# Self-Test: A Nanobody Against a Bacterial Pyrophosphokinase

The target is 2-amino-4-hydroxy-6-hydroxymethyldihydropteridine pyrophosphokinase from Gammaproteobacteria, and the binder is a nanobody. Residues are numbered sequentially along each chain as shown.

Target sequence: MSRHYSYIGLGSNLDNPKLQLQQALDEIAQLPGCDLLANSSFYASKPQGPQDQPDFVNAVCLIGTELSPQQLLEALQSIEQQHGRVKKRHWGERCIDLDILLYDDLVMQTDQLVIPHPYMTERDFVLIPLAEIDKDVRIPNKGGLTALIDKLTTSYLITI

Starting nanobody: QVQLVESGGGLVQAGGSLRLSCAASGNKSEFNIGGWYRQTPGSQRELVATIGMTVIPDAGNTNYVDSVKGRFTISGDNAKNTVYLQMSSLKPEDTAVYYCNLLDLPTSEGGEYDYWGQGTQVTVSS

The two are predicted to dock like this:
Amino acid sequence: MSRHYSYIGLGSNLDNPKLQLQQALDEIAQLPGCDLLANSSFYASKPQGPQDQPDFVNAVCLIGTELSPQQLLEALQSIEQQHGRVKKRHWGERCIDLDILLYDDLVMQTDQLVIPHPYMTERDFVLIPLAEIDKDVRIPNKGGLTALIDKLTTSYLITI
Amino acid sequence: QVQLVESGGGLVQAGGSLRLSCAASGNKSEFNIGGWYRQTPGSQRELVATIGMTVIPDAGNTNYVDSVKGRFTISGDNAKNTVYLQMSSLKPEDTAVYYCNLLDLPTSEGGEYDYWGQGTQVTVSS
């Protein structure tokens, strides 16, 4: 079987963000050539300081896929568009984000797609949910997940 | 060398139950994900259920295809490198060869990480 494995980062500050992410997981599971193999809990990530910003909710999932990295990107972007990117009131954008974090051990950079995801190693809301699925993940050219988490500052993520 | 052995298949009447087991033989390995797939003649193998094997799971990180939700339950015993599929309220359309899958991601560079059993036949009669 020619199957690839990809970790997908999910985040949303839309109304009912946990429900929106659950719906996105269901849509990912129904993509042709894709199997949803695992997902993390949902985590609340409260911004400090910015007034009136809605809370983000984040998760990570693992898929098995026959899609190429570019095909997977396009499929995820189609799901994002179905949930709408809402820009209201000029004070904030409400959105759902579906990001390719890893795709096998691939390292690539094109105009449209960078794998591993360029900022994942600095984000508690990526690394902590990812560790829930598999604490032993290695990020190409960046090292093991446990060491990366040890380098993070204090995190205030909670599961919801 | 790791080999997966499925058991528990057979013939059952519609509405009945079966419990499939899949055990890894050989040297102990840790596996991340356990899964069950099924295949009918002329079709591609399709996912039935998955479970995270590295978390101690009562209701661990499980996923099911819609057609089996509420009827099938996947479970695992990581200490025995074993995954189970409890099948209840079986229907004729559940008739297939069922395959066990264990994944050891992504710890082996150039080695085997995606292990499959030989399959066990499940036949559901009306």

Nobody has made or tested any of these binders; every structure and every effect on binding described here is computed.

## CDR2 and CDR3

Is binding to the target enhanced in the Gly52→Arg mutant, a swap in the binder's CDR2?

Prediction: Yes, enhanced, and this becomes the best design so far. Gly52 has no steady contact with the target. Arg52 packs on target Ala38, forms a salt bridge with target Glu132 and hydrogen-bonds to that residue's backbone. The likely reason is charge: a positive side chain now meets a negative one.

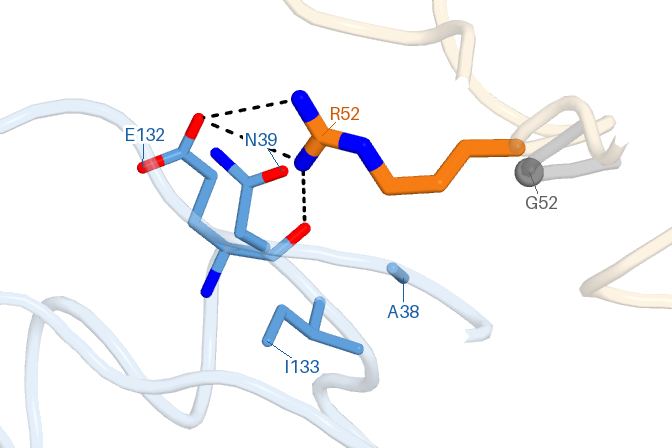
Gly52→Arg, with the old side chain in gray, the new one in orange and target residues Ala38, Asn39, Glu132 and Ile133 in blue. In every panel, a dashed line is a polar contact in that particular model; only those that persist from model to model count as bonds in the text.

Is Asp114→Lys, late in the binder's CDR3, a swap I'd regret ordering, binding-wise?

Prediction: Probably; binding gets far worse, and Asp114 stays. Asp114 makes a salt bridge with target Arg3, and it hydrogen-bonds to and packs on target Tyr5. With Lys114 the model settles on no trustworthy placement, so no new contacts can be read. Charge probably matters here, since lysine would bring a second positive group towards Arg3.

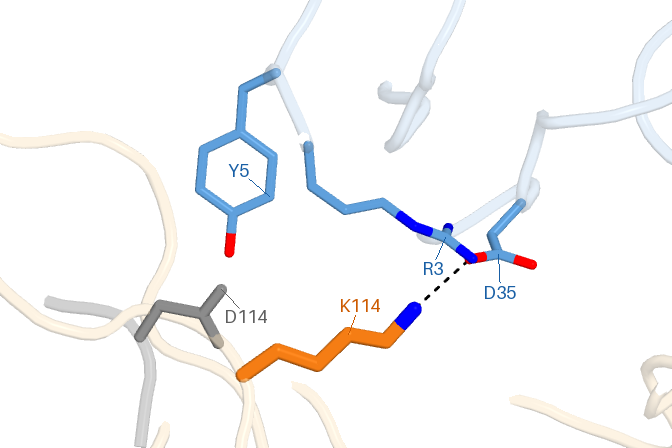
Asp114→Lys, with target residues Arg3, Tyr5 and Asp35.

Would you kindly tell me whether the Thr50→Tyr mutant, changed in CDR2, is a gain or a loss for binding, in your view?

Prediction: Seemingly a loss, and a large one; Thr50 is kept. Thr50 packs on target Leu37 and hydrogen-bonds to its backbone. The Tyr50 mutant has no reliable modelled pose. Tyrosine also carries a hydroxyl, so its much greater size is the likelier problem.

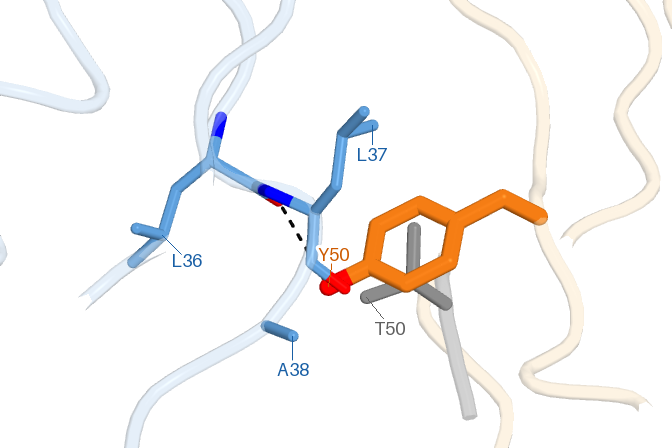
Thr50→Tyr, with target residues Leu36, Leu37 and Ala38.

What happens to binding if we go with Thr50→Phe, at that same CDR2 position?

Prediction: Binding gets much weaker, and the best design so far is unchanged. The contacts at stake are again Thr50's packing on target Leu37 and its hydrogen bond to the Leu37 backbone. Once more the model gives no dependable pose. Phenylalanine is bulky and has no hydroxyl, so both size and lost polarity may count against it.

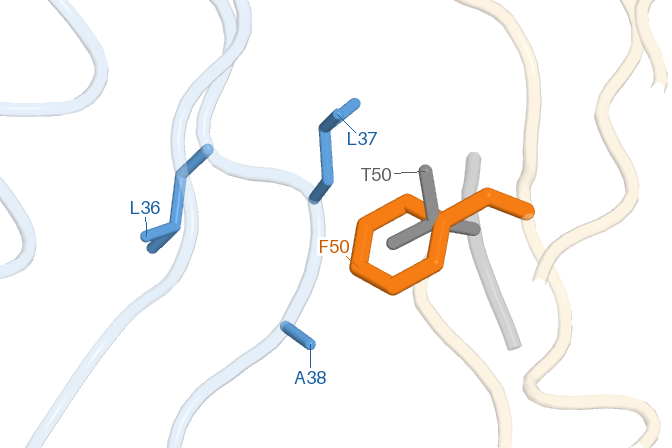
Thr50→Phe, with target residues Leu36, Leu37 and Ala38.

Evaluate the effect of a double mutant, Arg52→Ile in CDR2 with Pro106→Arg in CDR3, on the affinity of the binder for the target.

Prediction: Affinity increases, and both swaps are carried forward. Ile52 gives up the salt bridge and hydrogen bond to target Glu132, but packs on target Ala38 and Ile133. Pro106 only grazes target Asp136 and Arg138, whereas Arg106 forms salt bridges with target Asp134 and Asp136. Binder Trp116 loses its packing on target Arg3. Opposite charges probably help at 106, but the swaps came together, so neither can claim the gain.

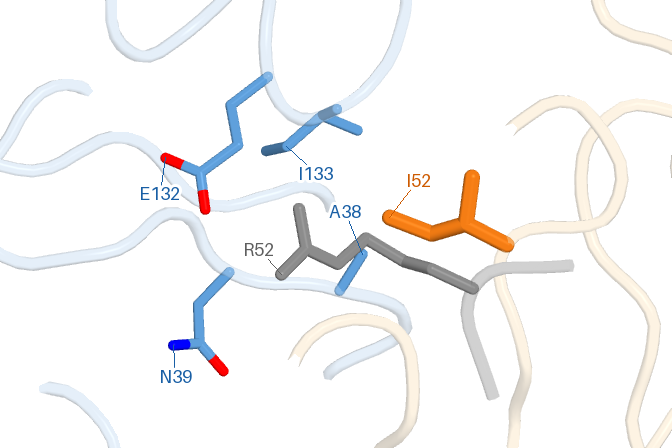
Arg52→Ile, with target residues Ala38, Asn39, Glu132 and Ile133.

## Position 103 of CDR3, and CDR1 beside it

Does the Leu103→Glu mutant, changed in CDR3, outperform the best design so far at binding?

Prediction: No, it underperforms by a wide margin, and Leu103 remains. Leu103 packs on target Tyr5; with Glu103 no confident placement emerges. A plausible reason is that a charged side chain is a poor substitute for a greasy one against that aromatic ring.

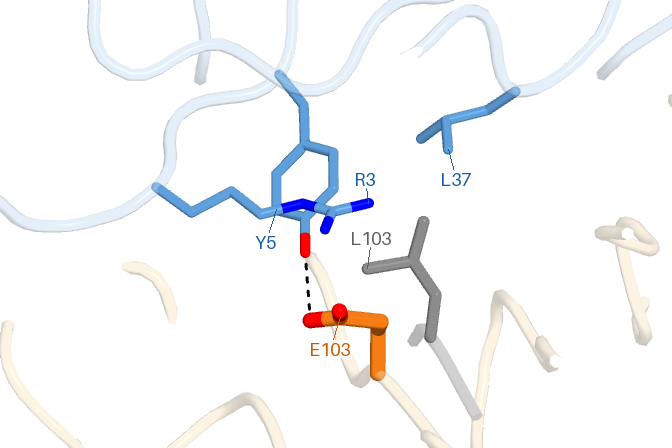
Leu103→Glu, with target residues Arg3, Tyr5 and Leu37.

Is binding enhanced in the Leu103→Trp mutant, at the same CDR3 position?

Prediction: Yes, enhanced; Trp103 joins the best design so far. Leu103 packs on target Tyr5 alone, while Trp103 packs on target Arg3, His4, Tyr5, Leu37 and Gly64. Binder Tyr37 also gains packing on target Asp35. Two hydrogen bonds disappear: Asn32 to target Asp134 and Asp114 to target Tyr5. The large aromatic surface of tryptophan probably outweighs them.

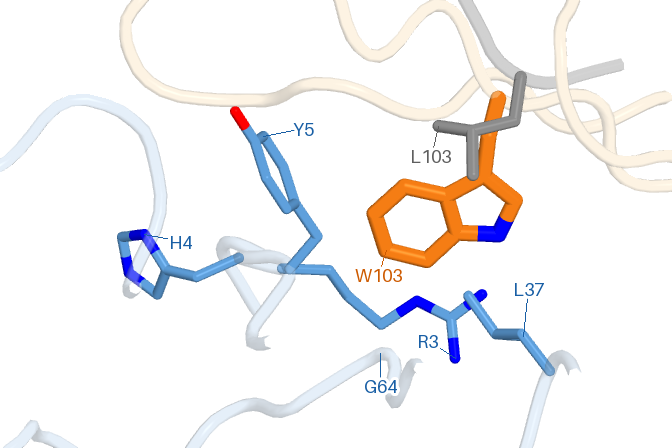
Leu103→Trp, with target residues Arg3, His4, Tyr5, Leu37 and Gly64.

Is Ile33→Phe, in the binder's CDR1, a swap I'd regret ordering?

Prediction: Probably; binding gets far worse, so Ile33 stays. Ile33 packs on target Leu62, whereas Phe33 packs on target Leu37 and the whole pose shifts. Ile52 trades target Ala38 and Ile133 for Asp134, and Tyr37 loses its packing on Asp35, though Asn63 gains packing on Ala38. The extra bulk of phenylalanine may be what forces the move.

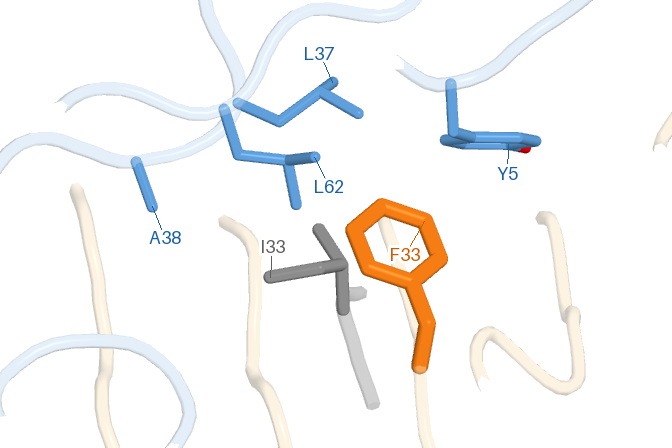
Ile33→Phe, with target residues Tyr5, Leu37, Ala38 and Leu62.

Would you kindly tell me whether the double mutant Trp103→Leu with Glu112→Ile, both in CDR3, is a gain or a loss for binding?

Prediction: Seemingly a loss; neither swap is kept. Leu103 packs only on target Tyr5, giving up the wider reach of Trp103. Glu112 packs on and hydrogen-bonds to target Ser2; Ile112 packs on target Tyr5 and Asp104 instead. The pose shifts, Tyr37 and Tyr113 lose packing, and new contacts from Asn32, Asn63 and Leu105 do not appear to compensate. Lost aromatic surface may contribute, but the pair cannot be separated.

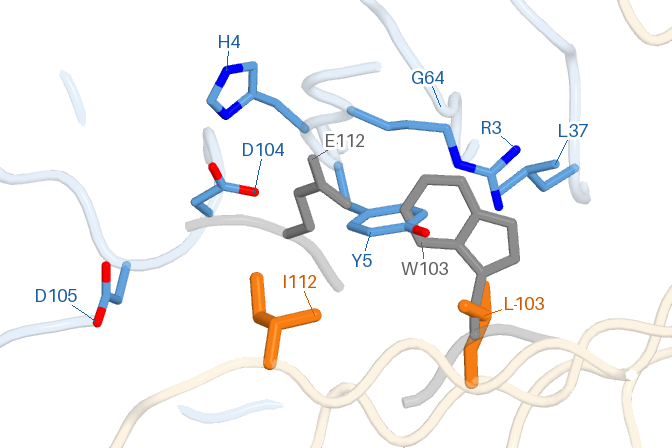
Trp103→Leu and Glu112→Ile, with target residues Arg3, His4, Tyr5, Leu37, Gly64, Asp104 and Asp105.

What happens to binding if we go with Trp103→Arg and Leu105→Val, again both in CDR3?

Prediction: Binding gets much weaker, and both original residues stay. Arg103 keeps only the packing on target Tyr5, and Val105 loses the steady contact Leu105 had there. In the shifted pose, Asn101 loses its hydrogen bond to target Arg3, and Arg106 its packing on Asp136. Replacing greasy surface with a charged and a smaller side chain probably hurts, though the shares are unknown.

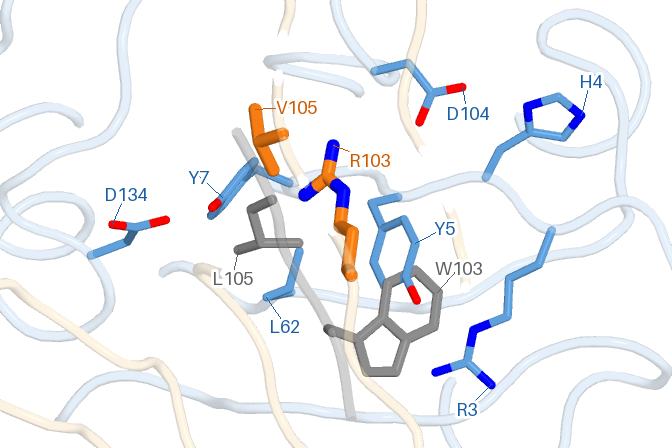
Trp103→Arg and Leu105→Val, with target residues Arg3, His4, Tyr5, Tyr7, Leu62, Asp104 and Asp134.

## CDR1, CDR2 and CDR3 in pairs

Evaluate the effect of Thr50→Val in CDR2 with Tyr113→Asp in CDR3 on affinity for the target.

Prediction: Affinity decreases sharply, and neither swap is adopted. Val50 still packs on target Leu37 but cannot replace threonine's side-chain hydrogen bond. Tyr113 packs on target Tyr5 and Asp104; Asp113 makes only slight contact with Arg3. Lost polarity at 50 and lost aromatic surface at 113 are both plausible causes, and this mutant cannot tell them apart.

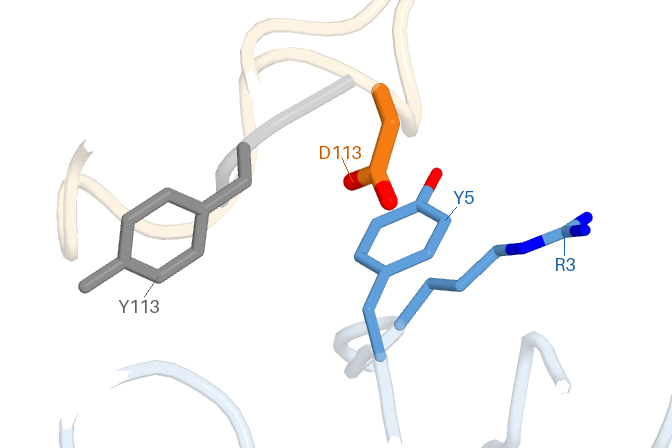
Tyr113→Asp, with the old binder laid onto the new pose, and target residues Arg3 and Tyr5.

Does the double mutant Ile33→Leu in CDR1 with Val55→Arg in CDR2 outperform the best design so far?

Prediction: No, it underperforms badly, and both positions revert. Leu33 packs on target Tyr5 rather than Leu62. Val55 lies only lightly against target Glu132 and Ile133; Arg55 packs on target Asp136 and hydrogen-bonds to it through its own backbone. The pose shifts, and Ile52 loses its packing on Ala38 and Ile133. Several other contacts are gained, so the contact changes do not fully explain so large a drop.

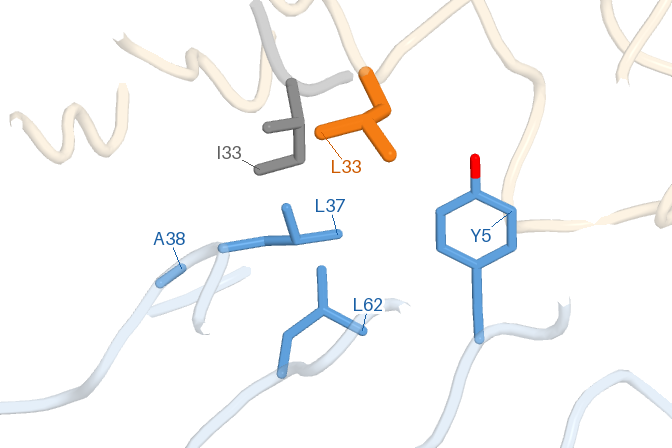
Ile33→Leu, with target residues Tyr5, Leu37, Ala38 and Leu62.

Is binding enhanced by Thr50→Leu in CDR2 together with Tyr113→Leu in CDR3?

Prediction: No, greatly diminished, so Thr50 and Tyr113 remain. At stake are Thr50's contacts with target Leu37 and Tyr113's packing on target Tyr5 and Asp104. No trustworthy pose replaces them. Leucine lacks threonine's hydroxyl and tyrosine's ring, which may explain the loss, but the blame cannot be divided.

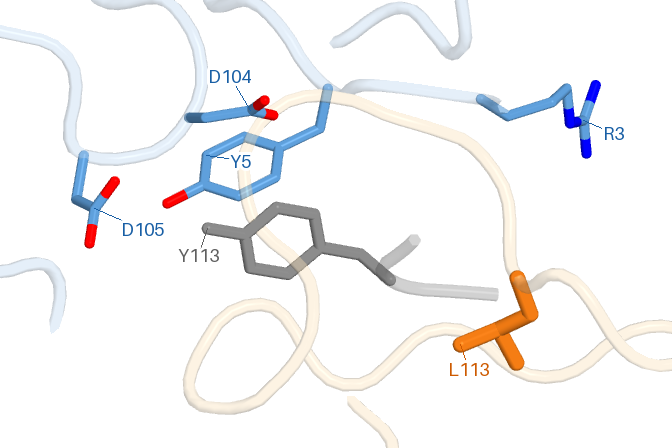
Tyr113→Leu, with the variant laid onto the earlier design's pose, and target residues Arg3, Tyr5, Asp104 and Asp105.

## Single positions in CDR3 and CDR2

Is Leu105→Val, in CDR3, something I'd regret ordering?

Prediction: Probably; binding gets worse, and Leu105 stays. Both side chains pack on target Tyr5, and Val105 even adds a hydrogen bond from its backbone to that residue. The contacts therefore don't account for the loss, though valine's smaller greasy surface may play a part.

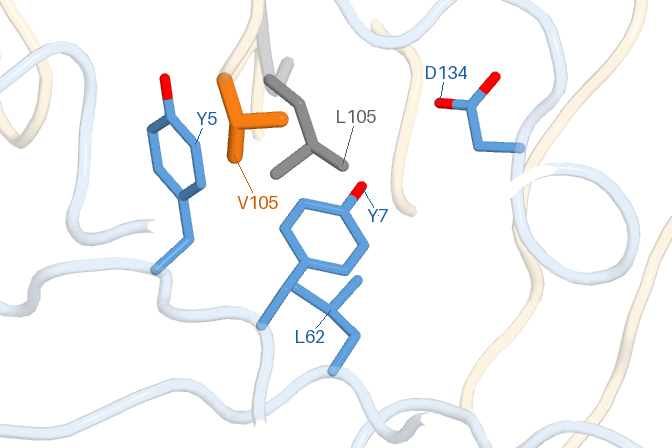
Leu105→Val, with target residues Tyr5, Tyr7, Leu62 and Asp134.

Would you kindly tell me whether the Gly111→Ile mutant, also in CDR3, is a gain or a loss?

Prediction: Seemingly neither; a wash, so the best design so far stands. Neither Gly111 nor Ile111 has a steady target contact, which fits the flat result. Binder Glu109 does end up near target Asp105, a like-charge pairing, without a visible penalty.

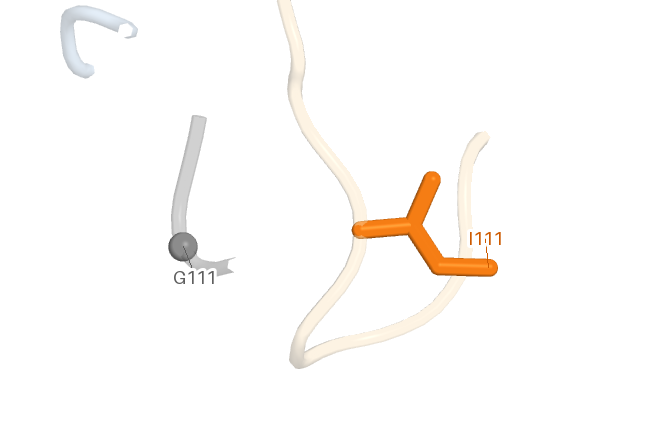
Gly111→Ile, with the old binder laid onto the new pose; no target residue is close enough to be drawn.

What happens to binding if we go with Val55→Tyr, in CDR2?

Prediction: Nothing really; it's roughly unchanged, and Val55 is retained. Val55 only brushes target Glu132 and Ile133. Tyr55 packs on Glu132 and hydrogen-bonds to the backbones of both residues. Why these added contacts bring no expected gain is not clear from the model.

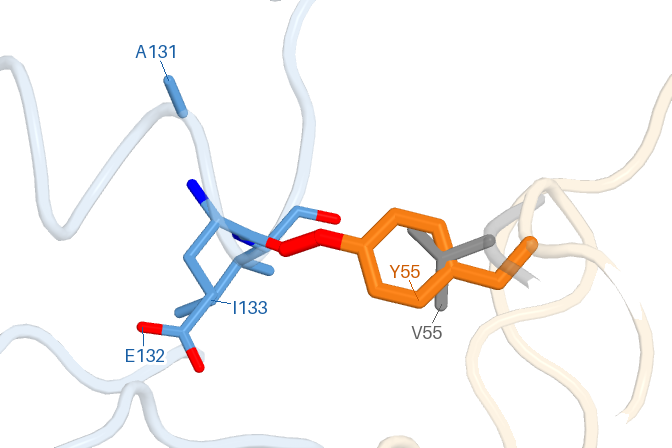
Val55→Tyr, with target residues Ala131, Glu132 and Ile133.

## What this target wants from a binder

The overall best design carries Ile52, Trp103 and Arg106, and is predicted to bind far better than the start.

Final nanobody: QVQLVESGGGLVQAGGSLRLSCAASGNKSEFNIGGWYRQTPGSQRELVATIIMTVIPDAGNTNYVDSVKGRFTISGDNAKNTVYLQMSSLKPEDTAVYYCNLWDLRTSEGGEYDYWGQGTQVTVSS

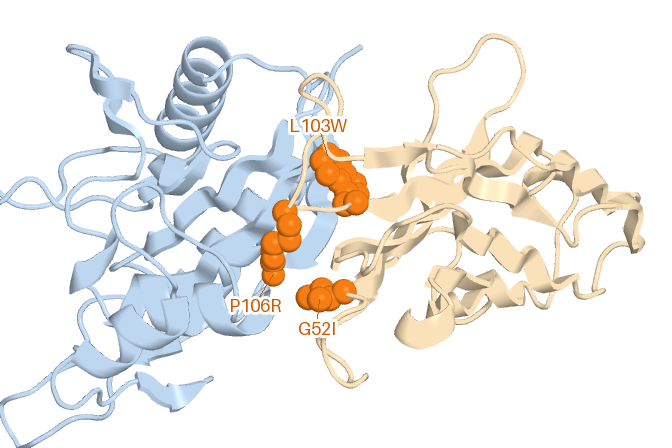
The whole final complex, with the target in pale blue, the binder in pale orange and the side chains that differ from the start as orange spheres.

At binder position 103, the predictions favor a broad aromatic side chain: Trp beats Leu, and Glu fails badly. Arg fails too, though only in a pair. Position 105 favors Leu over the smaller Val.

Position 50 favors Thr, small and able to hydrogen-bond to the Leu37 backbone. Tyr and Phe each fail alone; Val and Leu fail only alongside changes at 113, so their verdict is less certain. Those same pairs hint that Tyr113 is worth keeping. At position 33, keep Ile: Phe alone is predicted to be far worse, while the case against Leu is clouded by a second swap.

Charge should be matched. Asp114 suits target Arg3, and Lys there is strongly disfavored. Arg106 faces target Asp134 and Asp136, a sensible pairing, although its gain arrived together with Ile52. At position 52, Arg improves on Gly, and Ile also works in that pair.

Positions 55 and 111 look tolerant of the single swaps tried, so they offer little leverage. Above all, the predictions favor avoiding bulk at 50 and 33, charge at 103, and a reversed charge at 114.